The target is a CarD family transcriptional regulator from Micrococcales.

Target sequence: MQQSHVVGHTLVYPHHGAVTITAIDVKKIGGVERTWLTLQPLLNELSIQIPADQLSEIGVRELIDRDGIESLIQILQEEFTEEPGNWSRRFKANGEKLASGSVHRVGEVVRDLWRRSQGAKLSTGEKAMYQRASGILVTEFALARGISETEAYEEVERILAGEKITV

Starting nanobody, numbered sequentially along the chain: QVQLVETGGGLVQAGGSLRLSCAASGNISSIYSIGWFRQAPGKQRELVAAISNRGVLMYADSVKGRFTISRDNTKGSVYLQMNSLKPEDTAVYYCAAFTWLGLEPNVDYWGRGTQVTVSS

Predicted starting complex, target first:
Amino acid sequence: MQQSHVVGHTLVYPHHGAVTITAIDVKKIGGVERTWLTLQPLLNELSIQIPADQLSEIGVRELIDRDGIESLIQILQEEFTEEPGNWSRRFKANGEKLASGSVHRVGEVVRDLWRRSQGAKLSTGEKAMYQRASGILVTEFALARGISETEAYEEVERILAGEKITV
Amino acid sequence: QVQLVETGGGLVQAGGSLRLSCAASGNISSIYSIGWFRQAPGKQRELVAAISNRGVLMYADSVKGRFTISRDNTKGSVYLQMNSLKPEDTAVYYCAAFTWLGLEPNVDYWGRGTQVTVSS
Repeated sequence: MQQSHVVGHTLVYPHHGAVTITAIDVKKIGGVERTWLTLQPLLNELSIQIPADQLSEIGVRELIDRDGIESLIQILQEEFTEEPGNWSRRFKANGEKLASGSVHRVGEVVRDLWRRSQGAKLSTGEKAMYQRASGILVTEFALARGISETEAYEEVERILAGEKITV
Repeated sequence: QVQLVETGGGLVQAGGSLRLSCAASGNISSIYSIGWFRQAPGKQRELVAAISNRGVLMYADSVKGRFTISRDNTKGSVYLQMNSLKPEDTAVYYCAAFTWLGLEPNVDYWGRGTQVTVSS
């Protein structure tokens, strides 16, 4: 983990996706000084306050870099092979991928549900999961690429459809 | 058996304060996030504030800056200090012990709830 923490810096928080540092406070509690960060997820209406020394153990990370973007594009374009299985197990497995903190695992969920939607209707639960997974992916993709969320959404859809996108 | 017991609800005028307390039987704070959910009439139950087993604090944006969650690990009690109360805060407040399942809270234990009413 980089040690540069400034207000405005964006990190990725497991379960919540991209978060922005909105405050940094040094507090002495029980004789111990700790740096506290206030994090605001971009995708929900929660405020998270966390000691800076807990970031690594919780799995907070930096945005993906160029190599990470290229890997994500490869994941989104991989040939989909859906193994037969119980809907409930697949749904749970997708939930675990979303919780992993890995945009690449989130990409797998987006890819699989997008391709399923091309051939069949998604269940209500799958639609909700797709919307959340897509939001997480598009938000980080946009930030990492330096483009708007609208542009990122359109690029991700083109990538899923098989188009070549220049990083 | 884990039981969560809320106290401290009541009627208060807008701008006032209340402090809710959640007493947990059993030693659950080392495993679970403990937090407060609320349900206003006709609305879905929503997360208000929580403290994780690692000390991470979470607040709904609607209460940030007005509500403070804290924990006494020795006693196993969790407190919600509610300041600058608004009529929109009127709800039944439930203490809950939960983990995250994907992007949603997975609540294993609910308290019975305590009514908070904020009059204008």

Every structure and effect described here comes from computational prediction, and no binding has been measured.

## Mutant 1: Met58Ser and Gly102Phe

In the starting nanobody, the first template, Met58 of CDR2 rests against the target's His16 and Ile48, while Gly102 of CDR3 hydrogen-bonds through its backbone to target His15. Predicted affinity is far lower, and the mutant cannot be placed reliably on the target. Serine may leave a hydrophobic contact unfilled, or phenylalanine may crowd the CDR3 site.

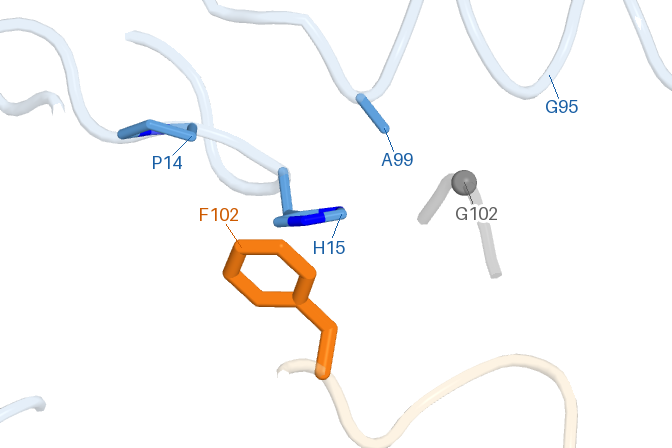
Gly102Phe overlaid on the template's pose near target Pro14, His15, Gly95 and Ala99, with the old side chain gray, the new one orange and target residues blue. These views use one predicted model apiece and draw its polar contacts as dashes; the text counts only contacts that most of the models share.

## Mutant 2: Tyr32Asp and Gly102Thr

Tyr32 in CDR1 has no lasting contact with the target, and Gly102 offers only its backbone bond to target His15. With this pair, predicted affinity is much higher, and the mutant becomes the template. Thr102 fits against the target's His15 and helical residues Arg132 and Ile136, whereas Asp32 stays out of contact. A compact side chain filling space that glycine left empty is the likelier explanation, although neither replacement is tested alone.

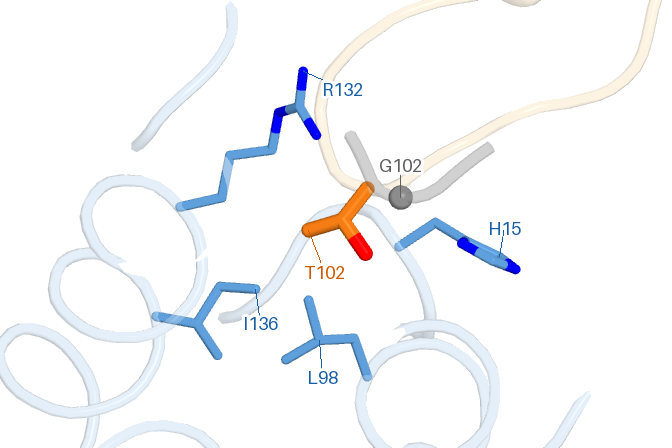
Gly102Thr beside target His15, Leu98, Arg132 and Ile136, with the old binder overlaid on the new pose.

## Mutant 3: Met58Leu and Leu103Ser

Met58 lies on target His16 and Ile48. Leu103 in CDR3 shares a backbone hydrogen bond with target His15 and presses against His16 and Leu43. The mutant's predicted affinity is far lower. Leu58 meets target Leu46 instead of methionine's partners, and Ser103 only grazes the surface, though the binder's Leu101 gains a backbone bond to target His16. Branched leucine may lack methionine's reach, and serine is probably too small and polar to stand in for leucine.

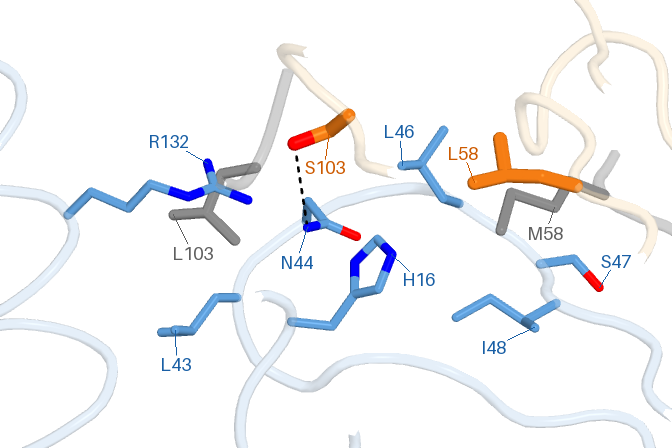
Leu103Ser and Met58Leu among target His16, Leu43, Leu46, Ile48 and Arg132.

## Mutant 4: Gly55Ile and Val56Ile

In CDR2, Gly55 skims target Trp36, Gln49 and Pro51, and Val56 sits on target Ile50. Predicted affinity is essentially unchanged, so the template stays. Ile55 now lies against target Trp36 and Pro51, and Ile56 reaches Ile58 as well as Ile50. The binder's Asn53 also picks up target Ile58, while its Arg54 loses it. There seems to be room here for larger aliphatic groups, but the added contacts bring no net benefit.

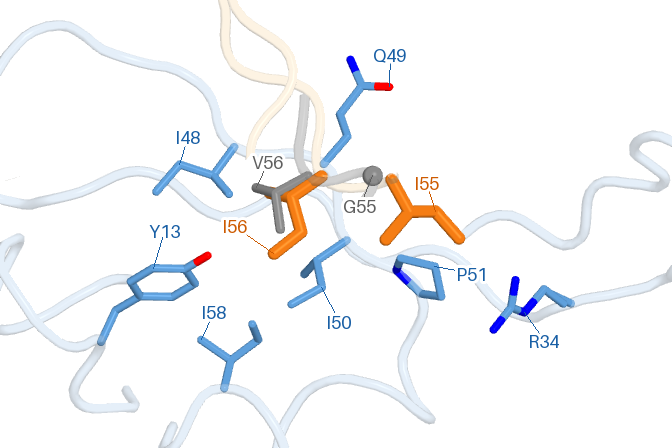
Val56Ile and Gly55Ile near target Gln49, Ile50, Pro51 and Ile58.

## Mutant 5: Val56His and Leu57Glu

Val56 covers target Ile50, and its CDR2 neighbor Leu57 pairs backbone to backbone with target Gln49. These replacements leave predicted affinity much lower, with no trustworthy bound arrangement. A polar ring may suit the isoleucine surface poorly, and a charge beside the paired backbones may be costly, but the two effects cannot be separated.

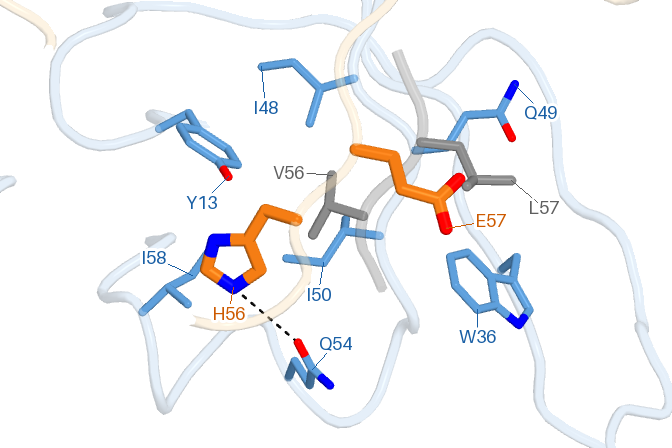
Val56His and Leu57Glu near target Trp36, Gln49, Ile50 and Ile58.

## Mutant 6: Ser33Glu

Ser33 in CDR1 makes no consistent contact with the target. Predicted affinity is higher with glutamate, and this mutant takes over as the template, retaining Asp32 and Thr102. Glu33 does not engage the target either, but the binder's Thr102 now also touches target Leu98. The effect may be indirect, perhaps through the seating of CDR3, and the contacts do not establish a mechanism.

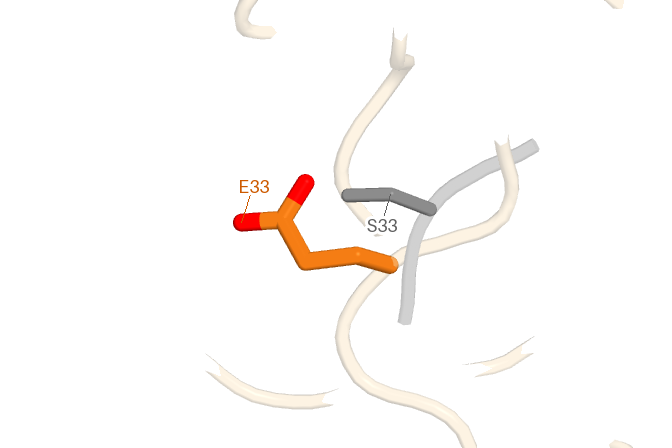
Ser33Glu, with no target residue close enough to be drawn.

## Mutant 7: Tyr59Phe

Tyr59 in CDR2 forms a backbone hydrogen bond with target Ser47 and lays its side chain against Gln49. Removing the hydroxyl leaves predicted affinity about the same, and the replacement is not kept. Phe59 preserves the backbone bond but loses the contact with target Gln49, which therefore appears to contribute little.

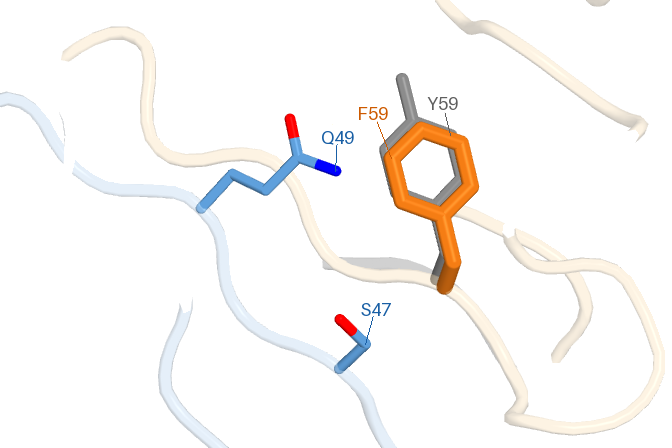
Tyr59Phe beside target Ser47 and Gln49.

## Mutant 8: Leu57Gln

The template's Leu57 engages the target through a backbone hydrogen bond with Gln49. Predicted affinity holds level, and the template keeps leucine. Gln57 makes the same bond. Because strand pairing uses main-chain atoms, a neutral polar side chain can probably serve here as well as a hydrophobic one.

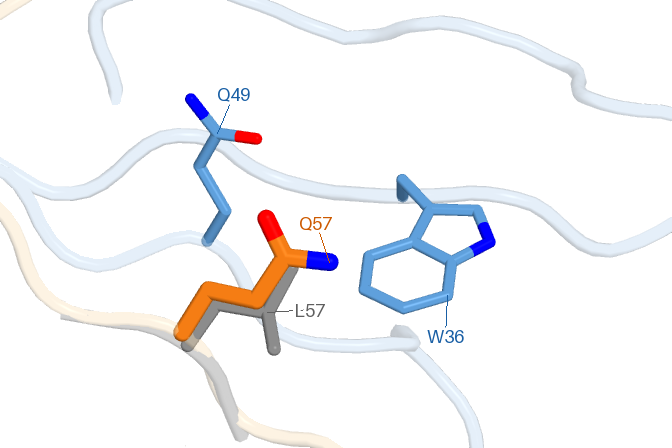
Leu57Gln beside target Trp36 and Gln49.

## Mutant 9: Tyr59Leu

Here an aliphatic group replaces the ring of Tyr59, the residue that bonds to the backbone of target Ser47 and touches Gln49. There is no appreciable change in predicted affinity, and tyrosine stays. Leu59 keeps the backbone bond without the side-chain contact, suggesting that this position does not need an aromatic ring.

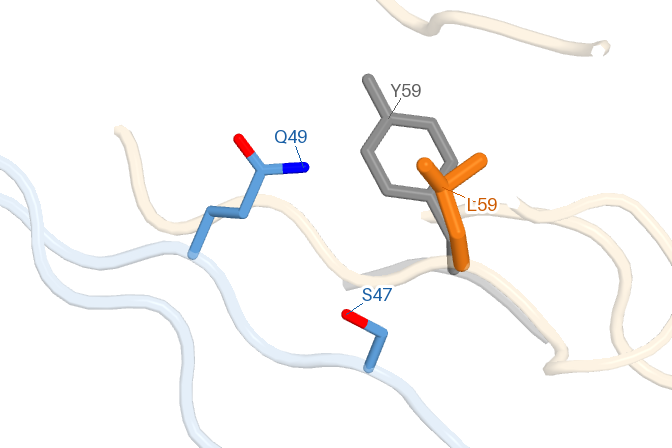
Tyr59Leu next to target Ser47 and Gln49.

## Mutant 10: Val56Pro and Leu103Ile

Val56 rests on target Ile50. In the current template, Leu103 bonds to the backbone of target His15 and nestles among His16, Leu43, Arg132 and Ile136. Predicted affinity is lower for the pair. Pro56 touches target Ile50 and Ile58, while the binder's Arg54 now uses its backbone to bond to target Gln54. Ile103 keeps its backbone bond but contacts only target His15, and the binder's Thr102 leaves target Leu98 and Ile136. Loosened CDR3 packing is a plausible cause, though proline may contribute.

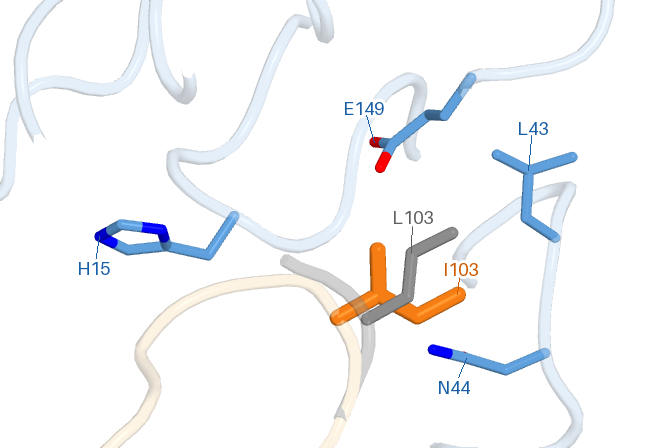
Leu103Ile near target His15, Leu43, Asn44 and Glu149, with the old binder overlaid on the new pose.

## Mutant 11: Tyr59Ser and Leu103Asn

Tyr59 pairs with target Ser47 and touches Gln49, while Leu103 bridges the target's His15 region and the helix bearing Arg132 and Ile136. The result is lower predicted affinity. Ser59 retains the backbone bond, but Asn103 merely brushes target His15. The binder's Thr102 loses target Leu98 and Ile136, and its Glu104 no longer lies against target Arg132. Asparagine resembles leucine in shape, so its polarity may be what unsettles the loop, although a cost from serine is not excluded.

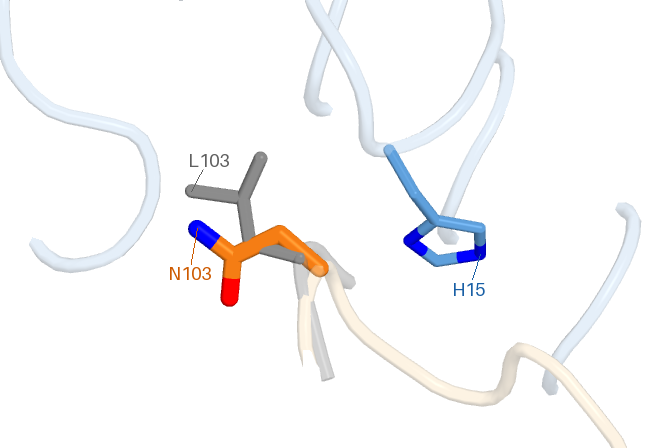
Leu103Asn near target His15, with the old binder overlaid on the new pose.

## Mutant 12: Met58Asp

This replacement changes only Met58, whose side chain lies across target His16 and Ile48. Predicted affinity is drastically lower, and no dependable complex emerges. Aspartate is short and charged, so it probably both gives up the hydrophobic contact and resists burial. The serine and leucine mutants, though each carries a second replacement, also fit a need for a long, flexible, nonpolar chain.

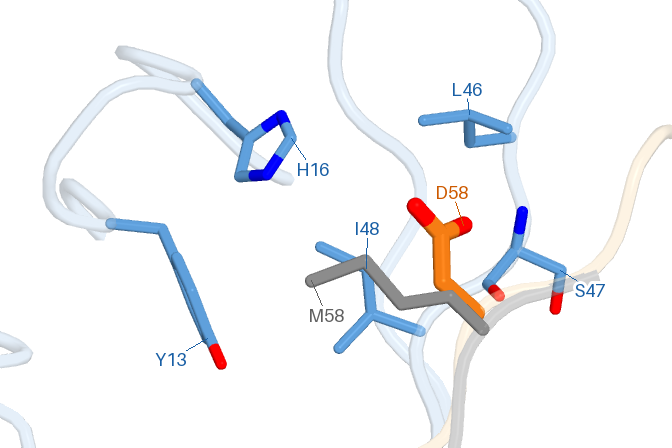
Met58Asp overlaid on the template's pose among target Tyr13, His16, Leu46, Ser47 and Ile48.

## Mutant 13: Tyr59His

Histidine puts a smaller, more polar ring in place of Tyr59, the partner of target Ser47 and Gln49. Mutant and template have similar predicted affinity, and the template stands. His59 holds the backbone bond to target Ser47 and lets go of Gln49, while the binder's framework Asp61 gains a hydrogen bond to target Gln40. Again, the main chain seems to matter most.

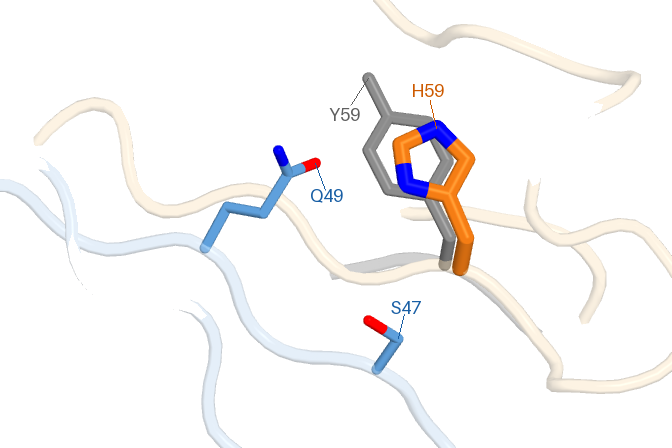
Tyr59His alongside target Ser47 and Gln49.

## Mutant 14: Gly55Ala and Tyr59Asp

Gly55 makes glancing contact with target Trp36 and Gln49, and Tyr59 lies along target Ser47 and Gln49. Together, the replacements give lower predicted affinity. Ala55 remains peripheral, and Asp59 keeps the backbone bond while losing target Gln49, as the tolerated replacements do, so the contacts do not explain the decline. Since mutant 4 accommodates isoleucine at position 55, suspicion falls on aspartate, whose charge or poor strand-forming tendency could be responsible.

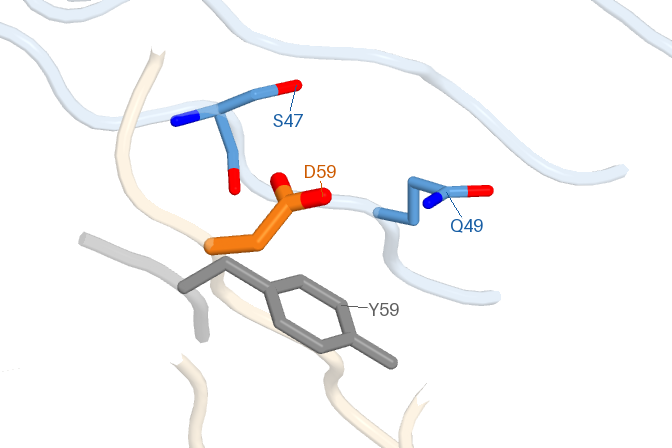
Tyr59Asp beside target Ser47 and Gln49.

## Mutant 15: Val56Tyr and Glu104Gly

Val56 contacts target Ile50, while Glu104 in CDR3 lies against target Arg132 and forms a salt bridge with it. Here predicted affinity is much lower. Tyr56 reaches target Ile50 and Ile58, but Gly104 has no stable partner. Three other links disappear: binder Arg54 to target Gln54, binder Thr102 to target Ile136, and the backbone bond from binder Leu103 to target His15. Losing the salt bridge and adding a flexible glycine may release CDR3, and tyrosine's bulk may also disturb CDR2.

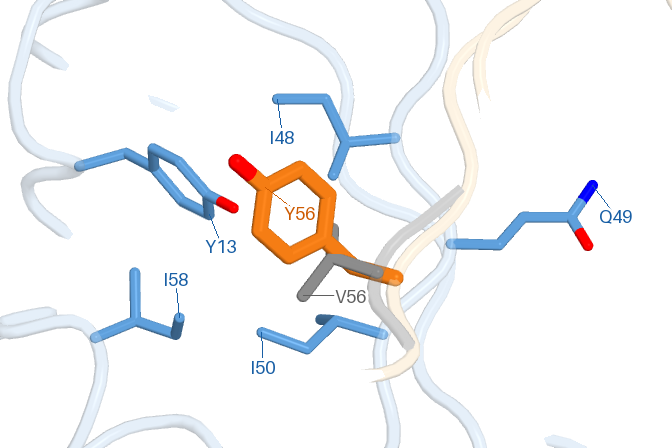
Val56Tyr near target Tyr13, Ile48, Gln49, Ile50 and Ile58.

## Mutant 16: Leu103Lys

Leu103 bonds to the backbone of target His15 and fills the space among His16, Leu43, Arg132 and Ile136. Lysine gives lower predicted affinity. It only skirts target His15, Leu43, Asn44 and Glu149, and the binder's Thr102 loses target Leu98 and Ile136. The binder's Trp100 gains a backbone bond to target His15 but leaves Leu46, and its Val56 adds target Ile58. A positive charge probably fits poorly in a partly hydrophobic site bordered by arginine.

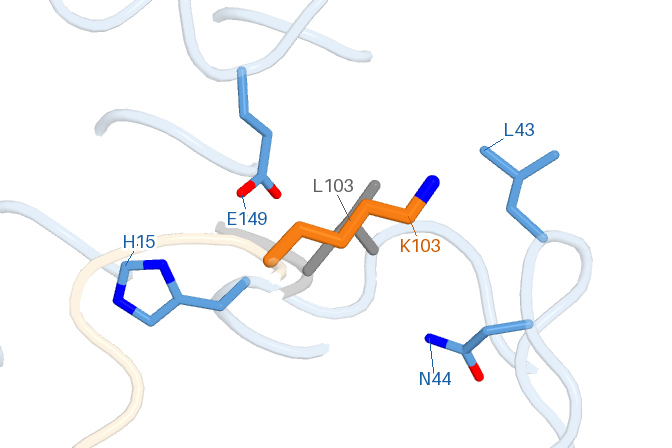
Leu103Lys near target His15, Leu43, Asn44 and Glu149, with the old binder overlaid on the new pose.

## Mutant 17: Tyr59Lys and Leu101Trp

Tyr59 contacts target Ser47 and Gln49, and Leu101 in CDR3 scarcely reaches target His15. Predicted affinity hardly moves, so neither replacement is carried forward. Lys59 maintains the backbone bond, and Trp101 settles against target Gly95 and Ala99. Either this new contact is worth little, or a cost from lysine offsets it.

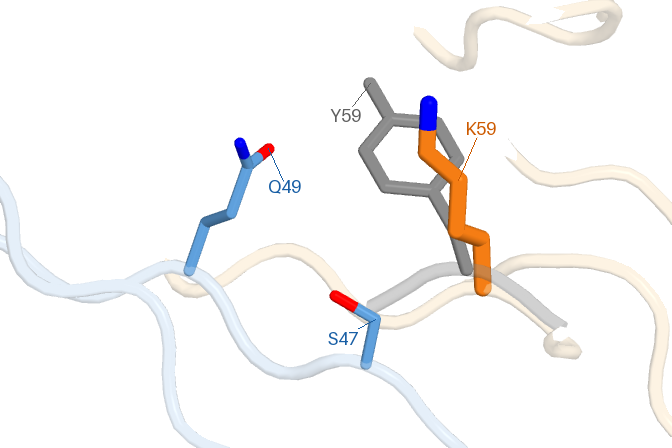
Tyr59Lys next to target Ser47 and Gln49.

## Mutant 18: Leu103Ile

This time isoleucine alone replaces Leu103, which bonds to target His15 and lies among His16, Leu43, Arg132 and Ile136. Predicted affinity is lower. Ile103 has only a faint contact with target His15, the binder's Thr102 loses target Leu98 and Ile136, and its Glu104 stops resting on target Arg132. A new backbone bond from binder Trp100 to target His15 does not compensate. The two isomers are similarly hydrophobic, so branching next to the backbone is the likely problem, and it could account for mutant 10 as well.

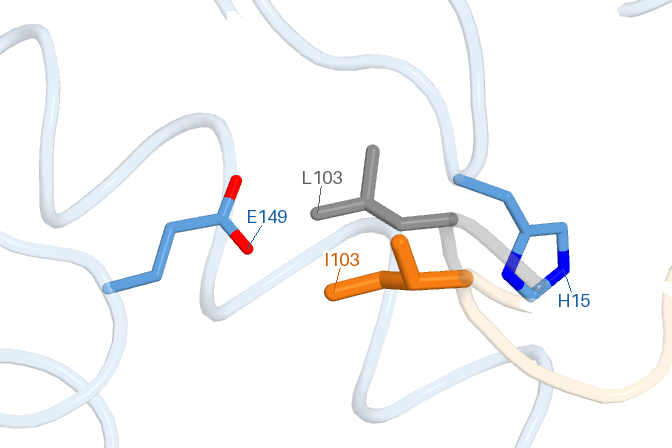
Leu103Ile near target His15 and Glu149, with the old binder overlaid on the new pose.

## The final design and what the predictions favor

The best design is mutant 6, which carries Tyr32Asp, Ser33Glu and Gly102Thr. Its interface is modelled with confidence, and its predicted affinity is much higher than that of the starting nanobody.

Final sequence: QVQLVETGGGLVQAGGSLRLSCAASGNISSIDEIGWFRQAPGKQRELVAAISNRGVLMYADSVKGRFTISRDNTKGSVYLQMNSLKPEDTAVYYCAAFTWLTLEPNVDYWGRGTQVTVSS

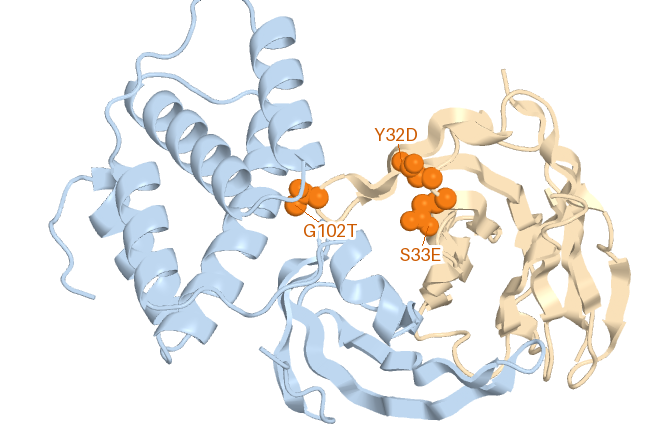
The final complex, with the target pale blue, the binder pale orange and side chains that differ from the start as orange spheres.

The predictions favor a binder that holds two adjoining surfaces. On the first, the binder's Leu57, Tyr59 and Asp61 pair through their backbones with target Gln49, Ser47 and Glu45. Positions 57 and 59 allow some freedom: glutamine is tolerated at the former, and phenylalanine, leucine or histidine at the latter. Between them, methionine is favored at 58 to cover target His16 and Ile48. Valine at 56 suffices for target Ile50, and the binder's Arg54 adds a salt bridge to target Glu57.

On the second surface, CDR3 spans the target's His15 and His16 and the helical residues Leu98, Arg132 and Ile136. The favored arrangement is Trp100 against the histidines, a compact threonine at 102, leucine at 103 to seat the loop, and glutamate at 104 opposite target Arg132. The acidic CDR1 residues are worth retaining, though neither contacts the target steadily and only Glu33 shows a predicted gain on its own.

The predictions argue most clearly against aspartate at binder position 58 and against replacing Leu103, even with isoleucine. More tentatively, from paired replacements, they disfavor acidic residues at 57 or 59, large rings at 56 or 102, and the loss of Glu104. Extra hydrophobic bulk at 55 or 101 adds contacts with no evident gain in predicted affinity.